Target: deoxyuridine 5'-triphosphate nucleotidohydrolase

Target sequence: MGSNIPSLQVKKLVDTARAPTRGSAFAAGYDIYSAKETVIPAKGKALVDTGIAIAVPEGTYGRVAPRSGLASKHFIDTGAGVIDADYRGEVKVLLFNFSDVDFTINEGDRIAQLVLERIYTPEVEVVEELAESVRGAGGFGSTGN

Starting minibinder sequence: SVEVYLEAVDHVIENANRKEQKEFFERQISFMIKQYKEEELNDYFYEILKNIEEKHGKEMRNFYLRILKRYLKKKGLSYKER

Co-folded model of the target and the binder:
Amino acid sequence: MGSNIPSLQVKKLVDTARAPTRGSAFAAGYDIYSAKETVIPAKGKALVDTGIAIAVPEGTYGRVAPRSGLASKHFIDTGAGVIDADYRGEVKVLLFNFSDVDFTINEGDRIAQLVLERIYTPEVEVVEELAESVRGAGGFGSTGN
Amino acid sequence: SVEVYLEAVDHVIENANRKEQKEFFERQISFMIKQYKEEELNDYFYEILKNIEEKHGKEMRNFYLRILKRYLKKKGLSYKER
Repeated sequence: MGSNIPSLQVKKLVDTARAPTRGSAFAAGYDIYSAKETVIPAKGKALVDTGIAIAVPEGTYGRVAPRSGLASKHFIDTGAGVIDADYRGEVKVLLFNFSDVDFTINEGDRIAQLVLERIYTPEVEVVEELAESVRGAGGFGSTGN
Repeated sequence: SVEVYLEAVDHVIENANRKEQKEFFERQISFMIKQYKEEELNDYFYEILKNIEEKHGKEMRNFYLRILKRYLKKKGLSYKER
């Protein structure tokens, strides 16, 4: 039990917003939902409101990933998106429609996944030499077990 | 036209890591094969590659091109460079 992991904080900005949910205990991402009906034009794009703002846990960022059913069945894809830990605006999802027909996103539809990924961003230190590893210079960047 | 593909590719290059870029490019190529006639595909991929090179450089263009050639080969298709 890693019970001290900081939570994903969510603020609903409108009554039609839904908090992100995981489809199962093993889901890598959270479903995110549309707050309102939005038409994505054929061969076009639309920015879809989620009606939520989030605070991702310290040491992570949020990544917006495609929902596979929209992609495979309807040619609707998100191009990706990053939500930095300090972003407090409404989360919006950019969806591209590669098909020849308009596609309607209904209020409450699942439109993408939010994936939280850990990052490590140490300061860069420029050195004249690198310390030897277990494998030394024989295998460039080699390390022992 | 391929304008929506150009916009989406630019967005993904600017906002996604290499793994996500590869997955997206493969999905897009799959969508294009399903949507366009074989005789149109080479010109459309040329437009995409040209746009990538102009906006993101040759290294990114070559990355897309490798993915494109590999995927097309699996489908019995090819891309003729210009």

All structures and changes in binding were predicted by computer, and none was measured in the laboratory.

## Candidate 1: A8D

A8, in the binder's first helix, rested against target F96 and F98. Relative to the starting design, predicted binding deteriorated sharply with A8D. The candidate could not be placed reliably on the target, probably because a larger, charged side chain is costly to bury against two aromatic rings.

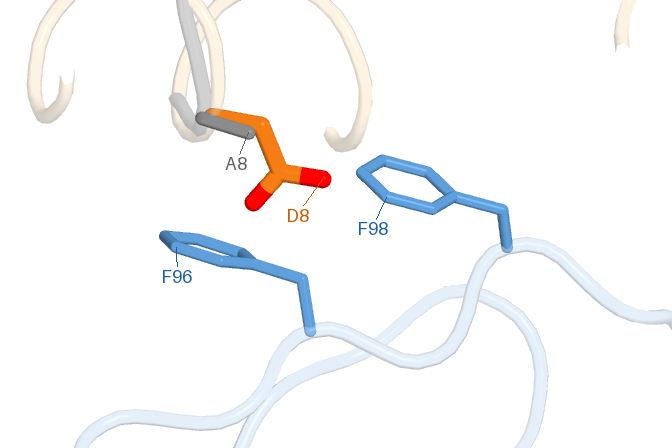
A8D overlaid on the earlier pose beside target F96 and F98, with the old side chain gray, the new one orange and target residues blue. In every panel, a dashed line is a polar contact in that particular model; the text follows the consensus of the predictions, so the two can differ.

## Candidate 2: V12T

Binder V12, further along that helix, touched target G79. V12T was predicted to enhance affinity and was carried forward. Threonine made no persistent target contact, and binder V4 lost its contact with target F96, so the contacts did not explain the gain.

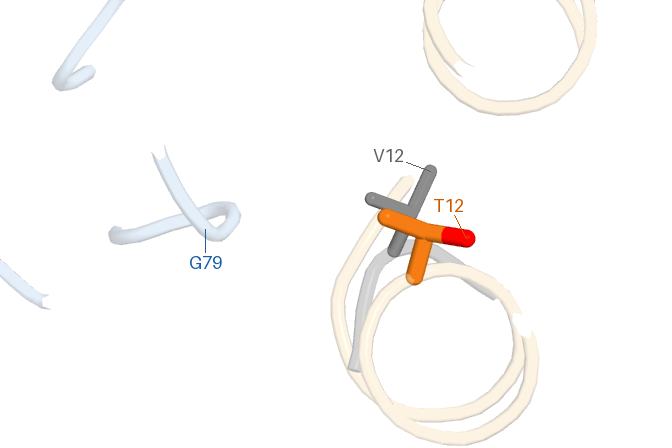
V12T beside target G79.

## Candidate 3: Y36E

Binder loop residue Y36 hydrogen-bonded to target K43. Adding Y36E was expected to make binding much weaker. Glutamate found no lasting partner, and binder Q35 lost its hold on target F75 and the F98 backbone, suggesting that tyrosine helped seat this segment.

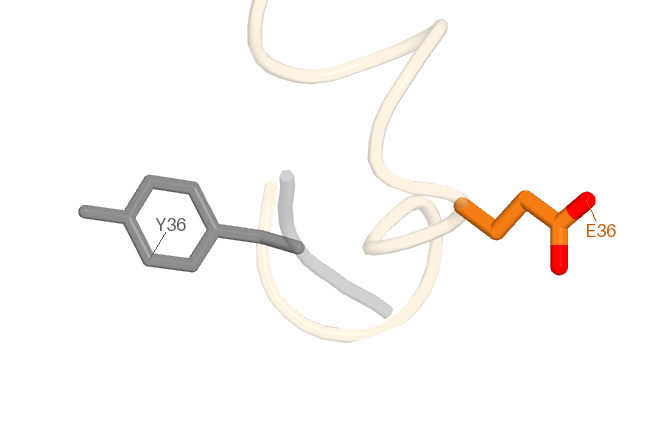
Y36E, with the earlier binder overlaid on the new pose.

## Candidate 4: H11N

H11, in the binder's first helix, contacted target G79, A80, L94 and F96 and hydrogen-bonded to the A80 backbone. Upon H11N, the complex was predicted to form less readily. Asparagine kept the hydrogen bond but no longer packed against A80 or L94, so the ring's bulk probably mattered.

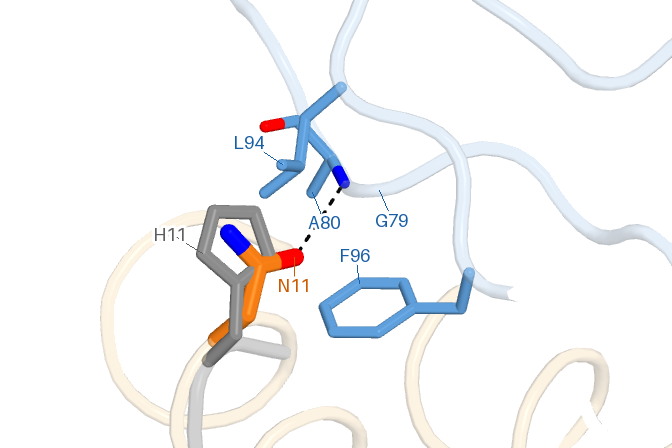
H11N with target G79, A80, L94 and F96.

## Candidate 5: Y5R and F24Y

Binder Y5, in the first helix, touched target F98, while binder F24, in the second, touched target D77 and F98. Against the best design so far, modelled binding deteriorated greatly with Y5R and F24Y. No dependable binding geometry emerged. A charge beside F98 may have been unfavorable, but neither mutation was tested alone.

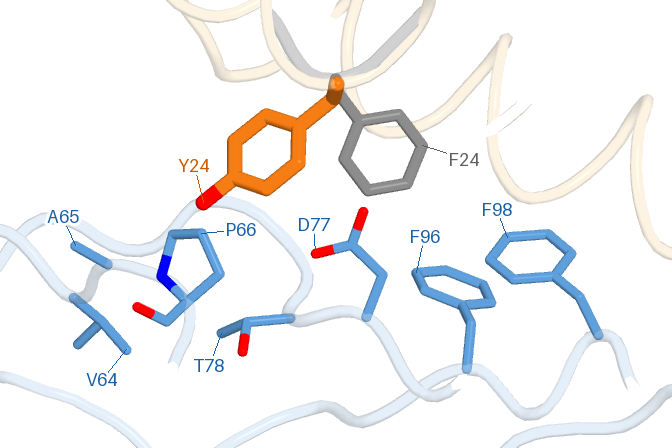
F24Y overlaid on the earlier pose near target D77, T78, F96 and F98.

## Candidate 6: K37S

K37, in a binder loop, had no regular contact with the target. K37S was computed to reduce affinity substantially. Serine also made no lasting contact, while packing was lost between binder R27 and target D77 and between binder Q35 and target F75. An indirect effect on loop shape was possible, but the cause remained unclear.

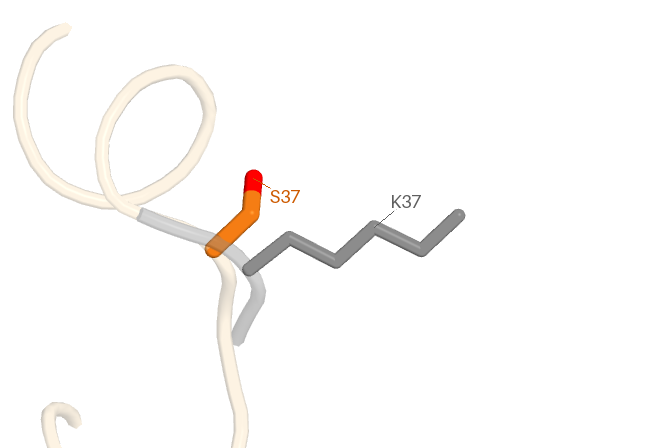
K37S, with the earlier binder overlaid on the new pose.

## Candidate 7: V4T

V4, early in the binder's first helix, lay against target K43, G44 and F98. Adding V4T was predicted to weaken binding. Threonine kept those contacts, reached target F96 and hydrogen-bonded to the K43 backbone, while binder H11 switched its hydrogen bond from target A80 to G79. The new bond may not have repaid the cost of burying a hydroxyl.

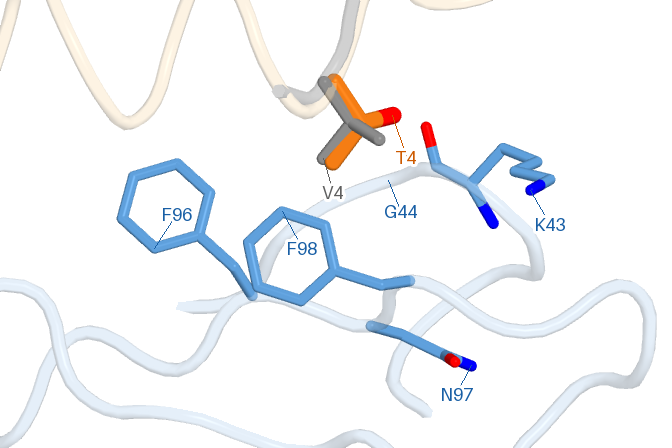
V4T with target K43, G44, F96 and F98.

## Candidate 8: Y5I and K34V

Binder Y5 leaned on target F98, and K34, late in the binder's second helix, on target F75. Upon Y5I and K34V, the modelled complex formed far less readily. Isoleucine still met F98, but valine only grazed F75. Shorter reach or the poorer helix compatibility of beta-branched residues could have contributed; the two effects were not separated.

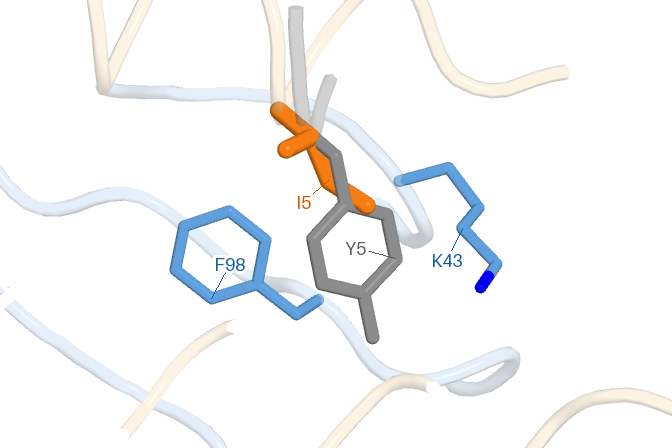
Y5I with target K43 and F98.

## Candidate 9: V4Y and F31M

Binder V4 contacted target K43, G44 and F98, and F31, in the binder's second helix, contacted target A71, F75 and F98. With V4Y and F31M, predicted binding fell far below that of the best design so far. Tyrosine added packing and hydrogen bonds to the backbone of target G44 and N97, and methionine reached target D77. However, binder Y36 lost its bond to target K43, possibly through crowding by the new ring.

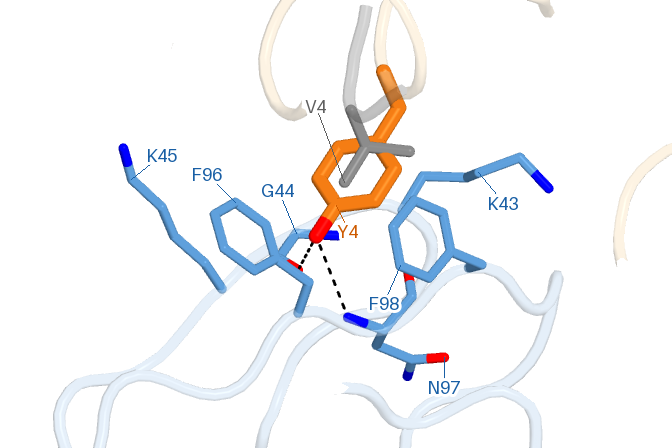
V4Y with target K43, G44, F96, N97 and F98.

## Candidate 10: A8E

Binder A8 presented its methyl group to target F96 and F98. A8E was predicted to be strongly affinity-reducing. As with aspartate, no reliable placement was found, suggesting that this aromatic surface could not accommodate the added charge, the added bulk or both.

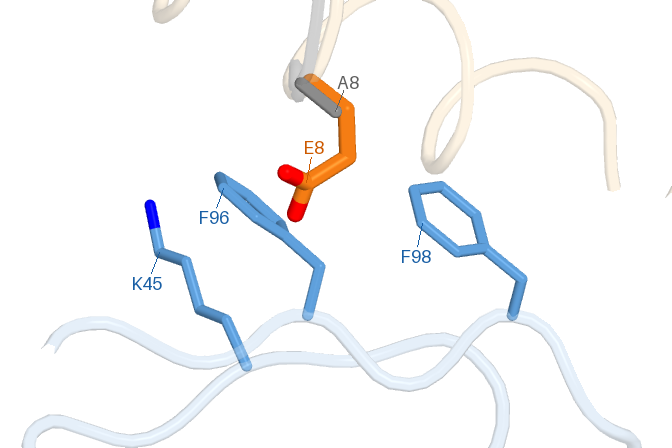
A8E overlaid on the earlier pose near target K45, F96 and F98.

## Candidate 11: E7I

E7, in the binder's first helix, formed a salt bridge with target K45. Adding E7I was expected to make little difference to binding, and it was not retained. Isoleucine only brushed target K45 and F96. The salt bridge apparently contributed little, as is common when water competes for the charges.

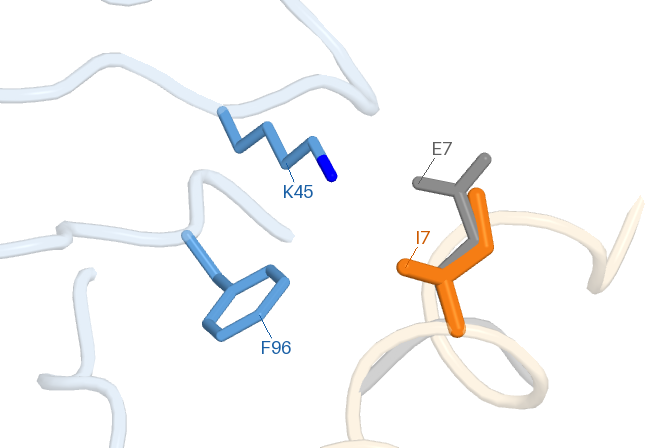
E7I with target K45 and F96.

## Candidate 12: Q35W

Q35, ending the binder's second helix, touched target F75 and hydrogen-bonded to the F98 backbone. Upon Q35W, the complex was computed to form much less readily. The binder's position became uncertain, perhaps because the rigid indole was too large for this space.

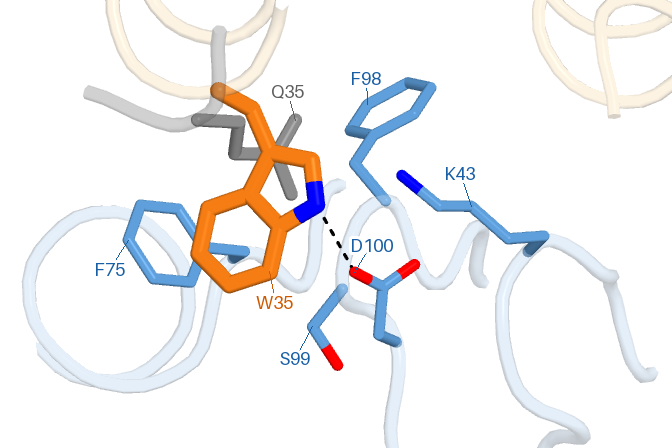
Q35W with target K43, F75, F98 and S99.

## Candidate 13: E20Y

E20, early in the binder's second helix, made a salt bridge with target R63. Relative to the best design so far, predicted binding improved with E20Y, which was kept alongside V12T. Tyrosine lay against target P66 and A80 and hydrogen-bonded to the T78 backbone. A ring with a polar tip seemed to offer more here than a charge pair.

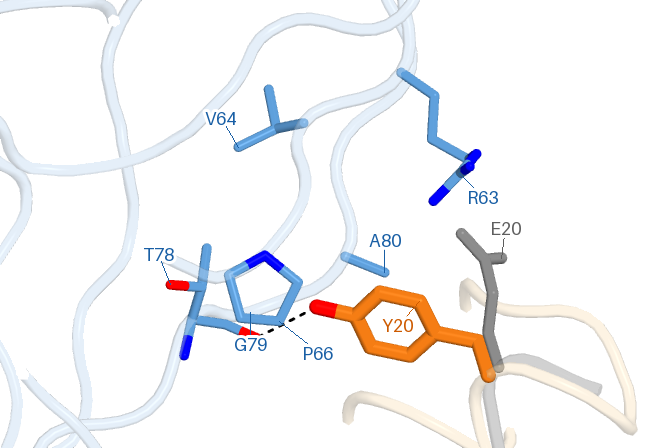
E20Y with target R63, P66, T78 and A80.

## Candidate 14: V4I

Binder V4 still sat against target K43, G44 and F98. V4I was modelled as roughly affinity-neutral and was not adopted. Isoleucine preserved these contacts and added target F96. Together with the threonine and tyrosine candidates, this suggested a preference for a modestly sized nonpolar side chain.

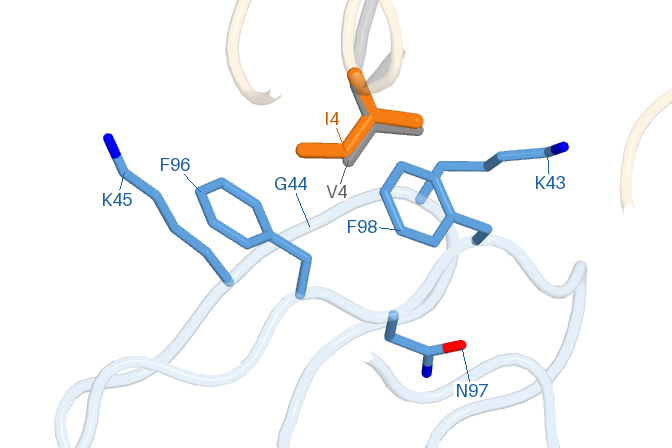
V4I with target K43, G44, F96 and F98.

## Candidate 15: F24Y and Q35L

Binder F24 contacted target D77 and F98, and binder Q35 hydrogen-bonded to the backbone of target F98. Adding F24Y and Q35L was predicted to tighten binding, and both were carried forward.

Y24 lay along target D77 through A80 and hydrogen-bonded to T78, while L35 nestled against target F75 and F98. Binder Y20 traded its earlier contacts for a hydrogen bond to target R63, and binder H11 and N15 gained packing against target A80. Either the hydroxyl's new bond or leucine's fit against aromatic rings could have helped. The tolerance of F24Y here pointed to Y5R as the likelier liability in candidate 5, although the backgrounds differed.

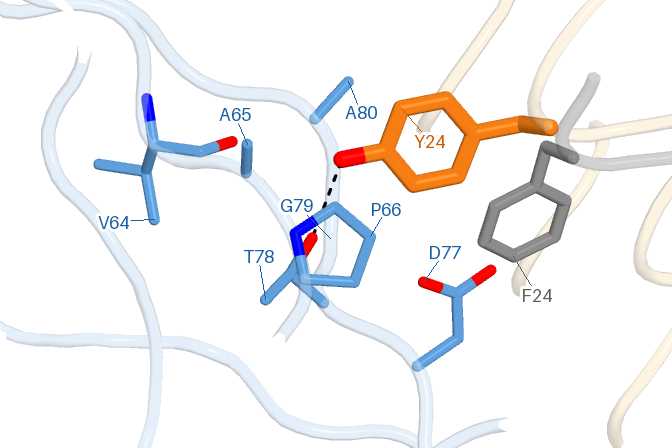
F24Y with target D77, T78, G79 and A80.

## Candidate 16: R27W

R27, in the binder's second helix, touched target P66 and formed a salt bridge with target D77. Upon R27W, the predicted complex formed less readily. Tryptophan contacted only target A71, which probably did not make up for the lost pairing with D77.

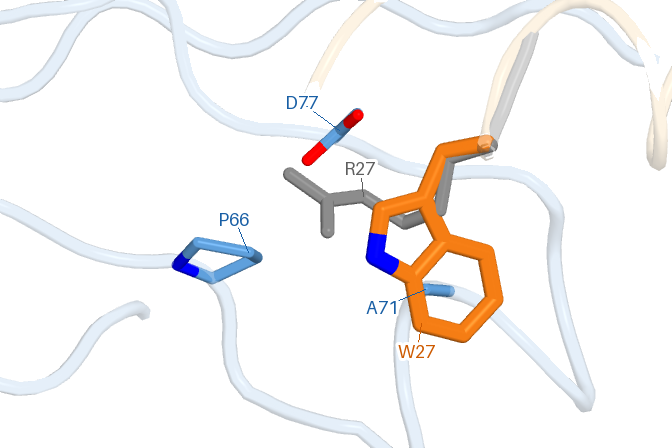
R27W with target P66, A71 and D77.

## Candidate 17: F31M

Binder F31 rested on target A71, F75 and F98. With F31M alone, computed binding stayed about level with the best design so far, and phenylalanine was retained. Methionine kept those partners and added target D77, although binder Y24 lost its bond to target T78. This tolerance of another hydrophobic side chain suggested that V4Y drove the loss in candidate 9, albeit in an earlier background.

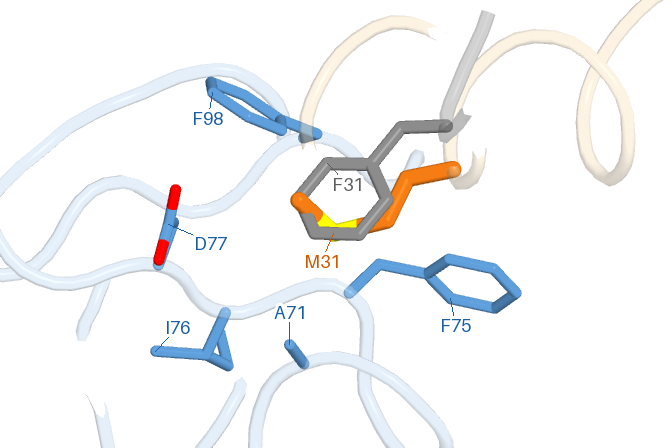
F31M with target A71, F75, D77 and F98.

## Candidate 18: Y24L and Q28A

In the binder's second helix, Y24 covered target D77 through A80 and Q28 touched target F98. Y24L with Q28A was predicted to reduce affinity markedly. Leucine scarcely reached target D77 and T78, alanine had no stable contact, and binder Y20 left target R63. Shrinking both residues probably left the interface underpacked, though their separate shares were unknown.

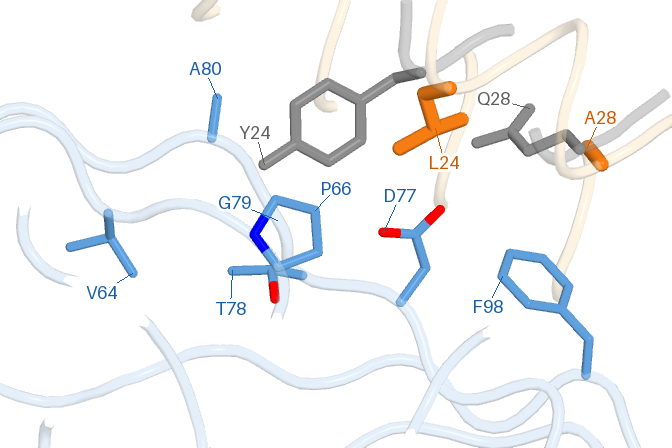
Y24L and Q28A with target D77, T78, G79, A80 and F98.

## Candidate 19: A16G

A16, in the loop between the binder's first two helices, lightly touched target A80. Adding A16G was expected to loosen binding. Glycine kept that faint contact, but nearby interactions shifted: binder T12 replaced N15 against target A80, and binder E23 paired with target R63. Greater loop flexibility may have outweighed the new contacts.

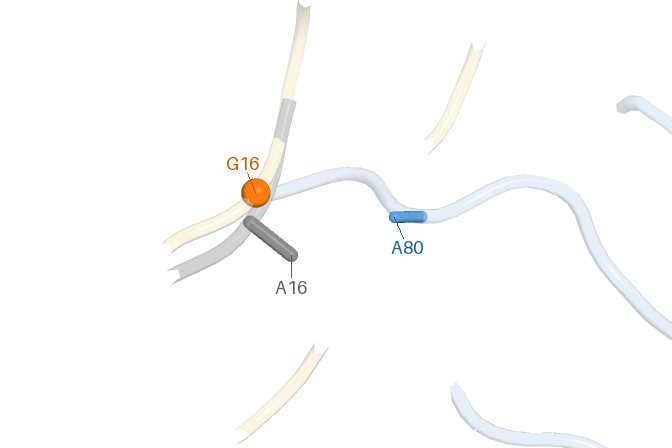
A16G beside target A80.

## Final design and target preferences

The best design overall was candidate 15, which carried V12T, E20Y, F24Y and Q35L. It had a confidently modelled interface and was predicted to bind far better than the starting design.

Final sequence: SVEVYLEAVDHTIENANRKYQKEYFERQISFMIKLYKEEELNDYFYEILKNIEEKHGKEMRNFYLRILKRYLKKKGLSYKER

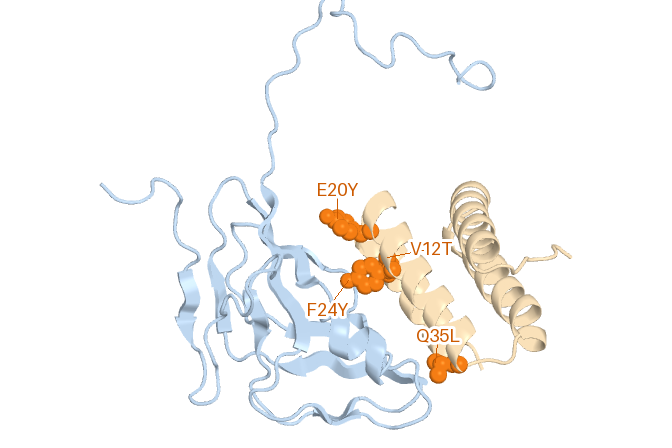
The final complex, with the target pale blue, the binder pale orange and side chains that differ from the start as orange spheres.

The predictions favored a binder that covered target F75, F96 and F98 with well-fitted hydrophobic side chains: valine or isoleucine at binder position 4, alanine at 8, phenylalanine or methionine at 31 and, on the evidence of paired mutations, tyrosine at 5 and leucine at 35. Around target R63 and D77 through A80, they favored residues combining packing with polar bonds, namely binder H11, Y20, Y24 and positively charged R27. They also favored threonine at binder position 12 and keeping loop residues A16, Y36 and K37, whereas the salt bridge from binder E7 appeared dispensable.

The predictions argued against acidic residues at binder positions 8 and 36, tryptophan at 27 or 35, threonine and probably tyrosine at 4, and smaller side chains at 11 or at 24 and 28 together. Additional contacts alone did not guarantee better predicted binding.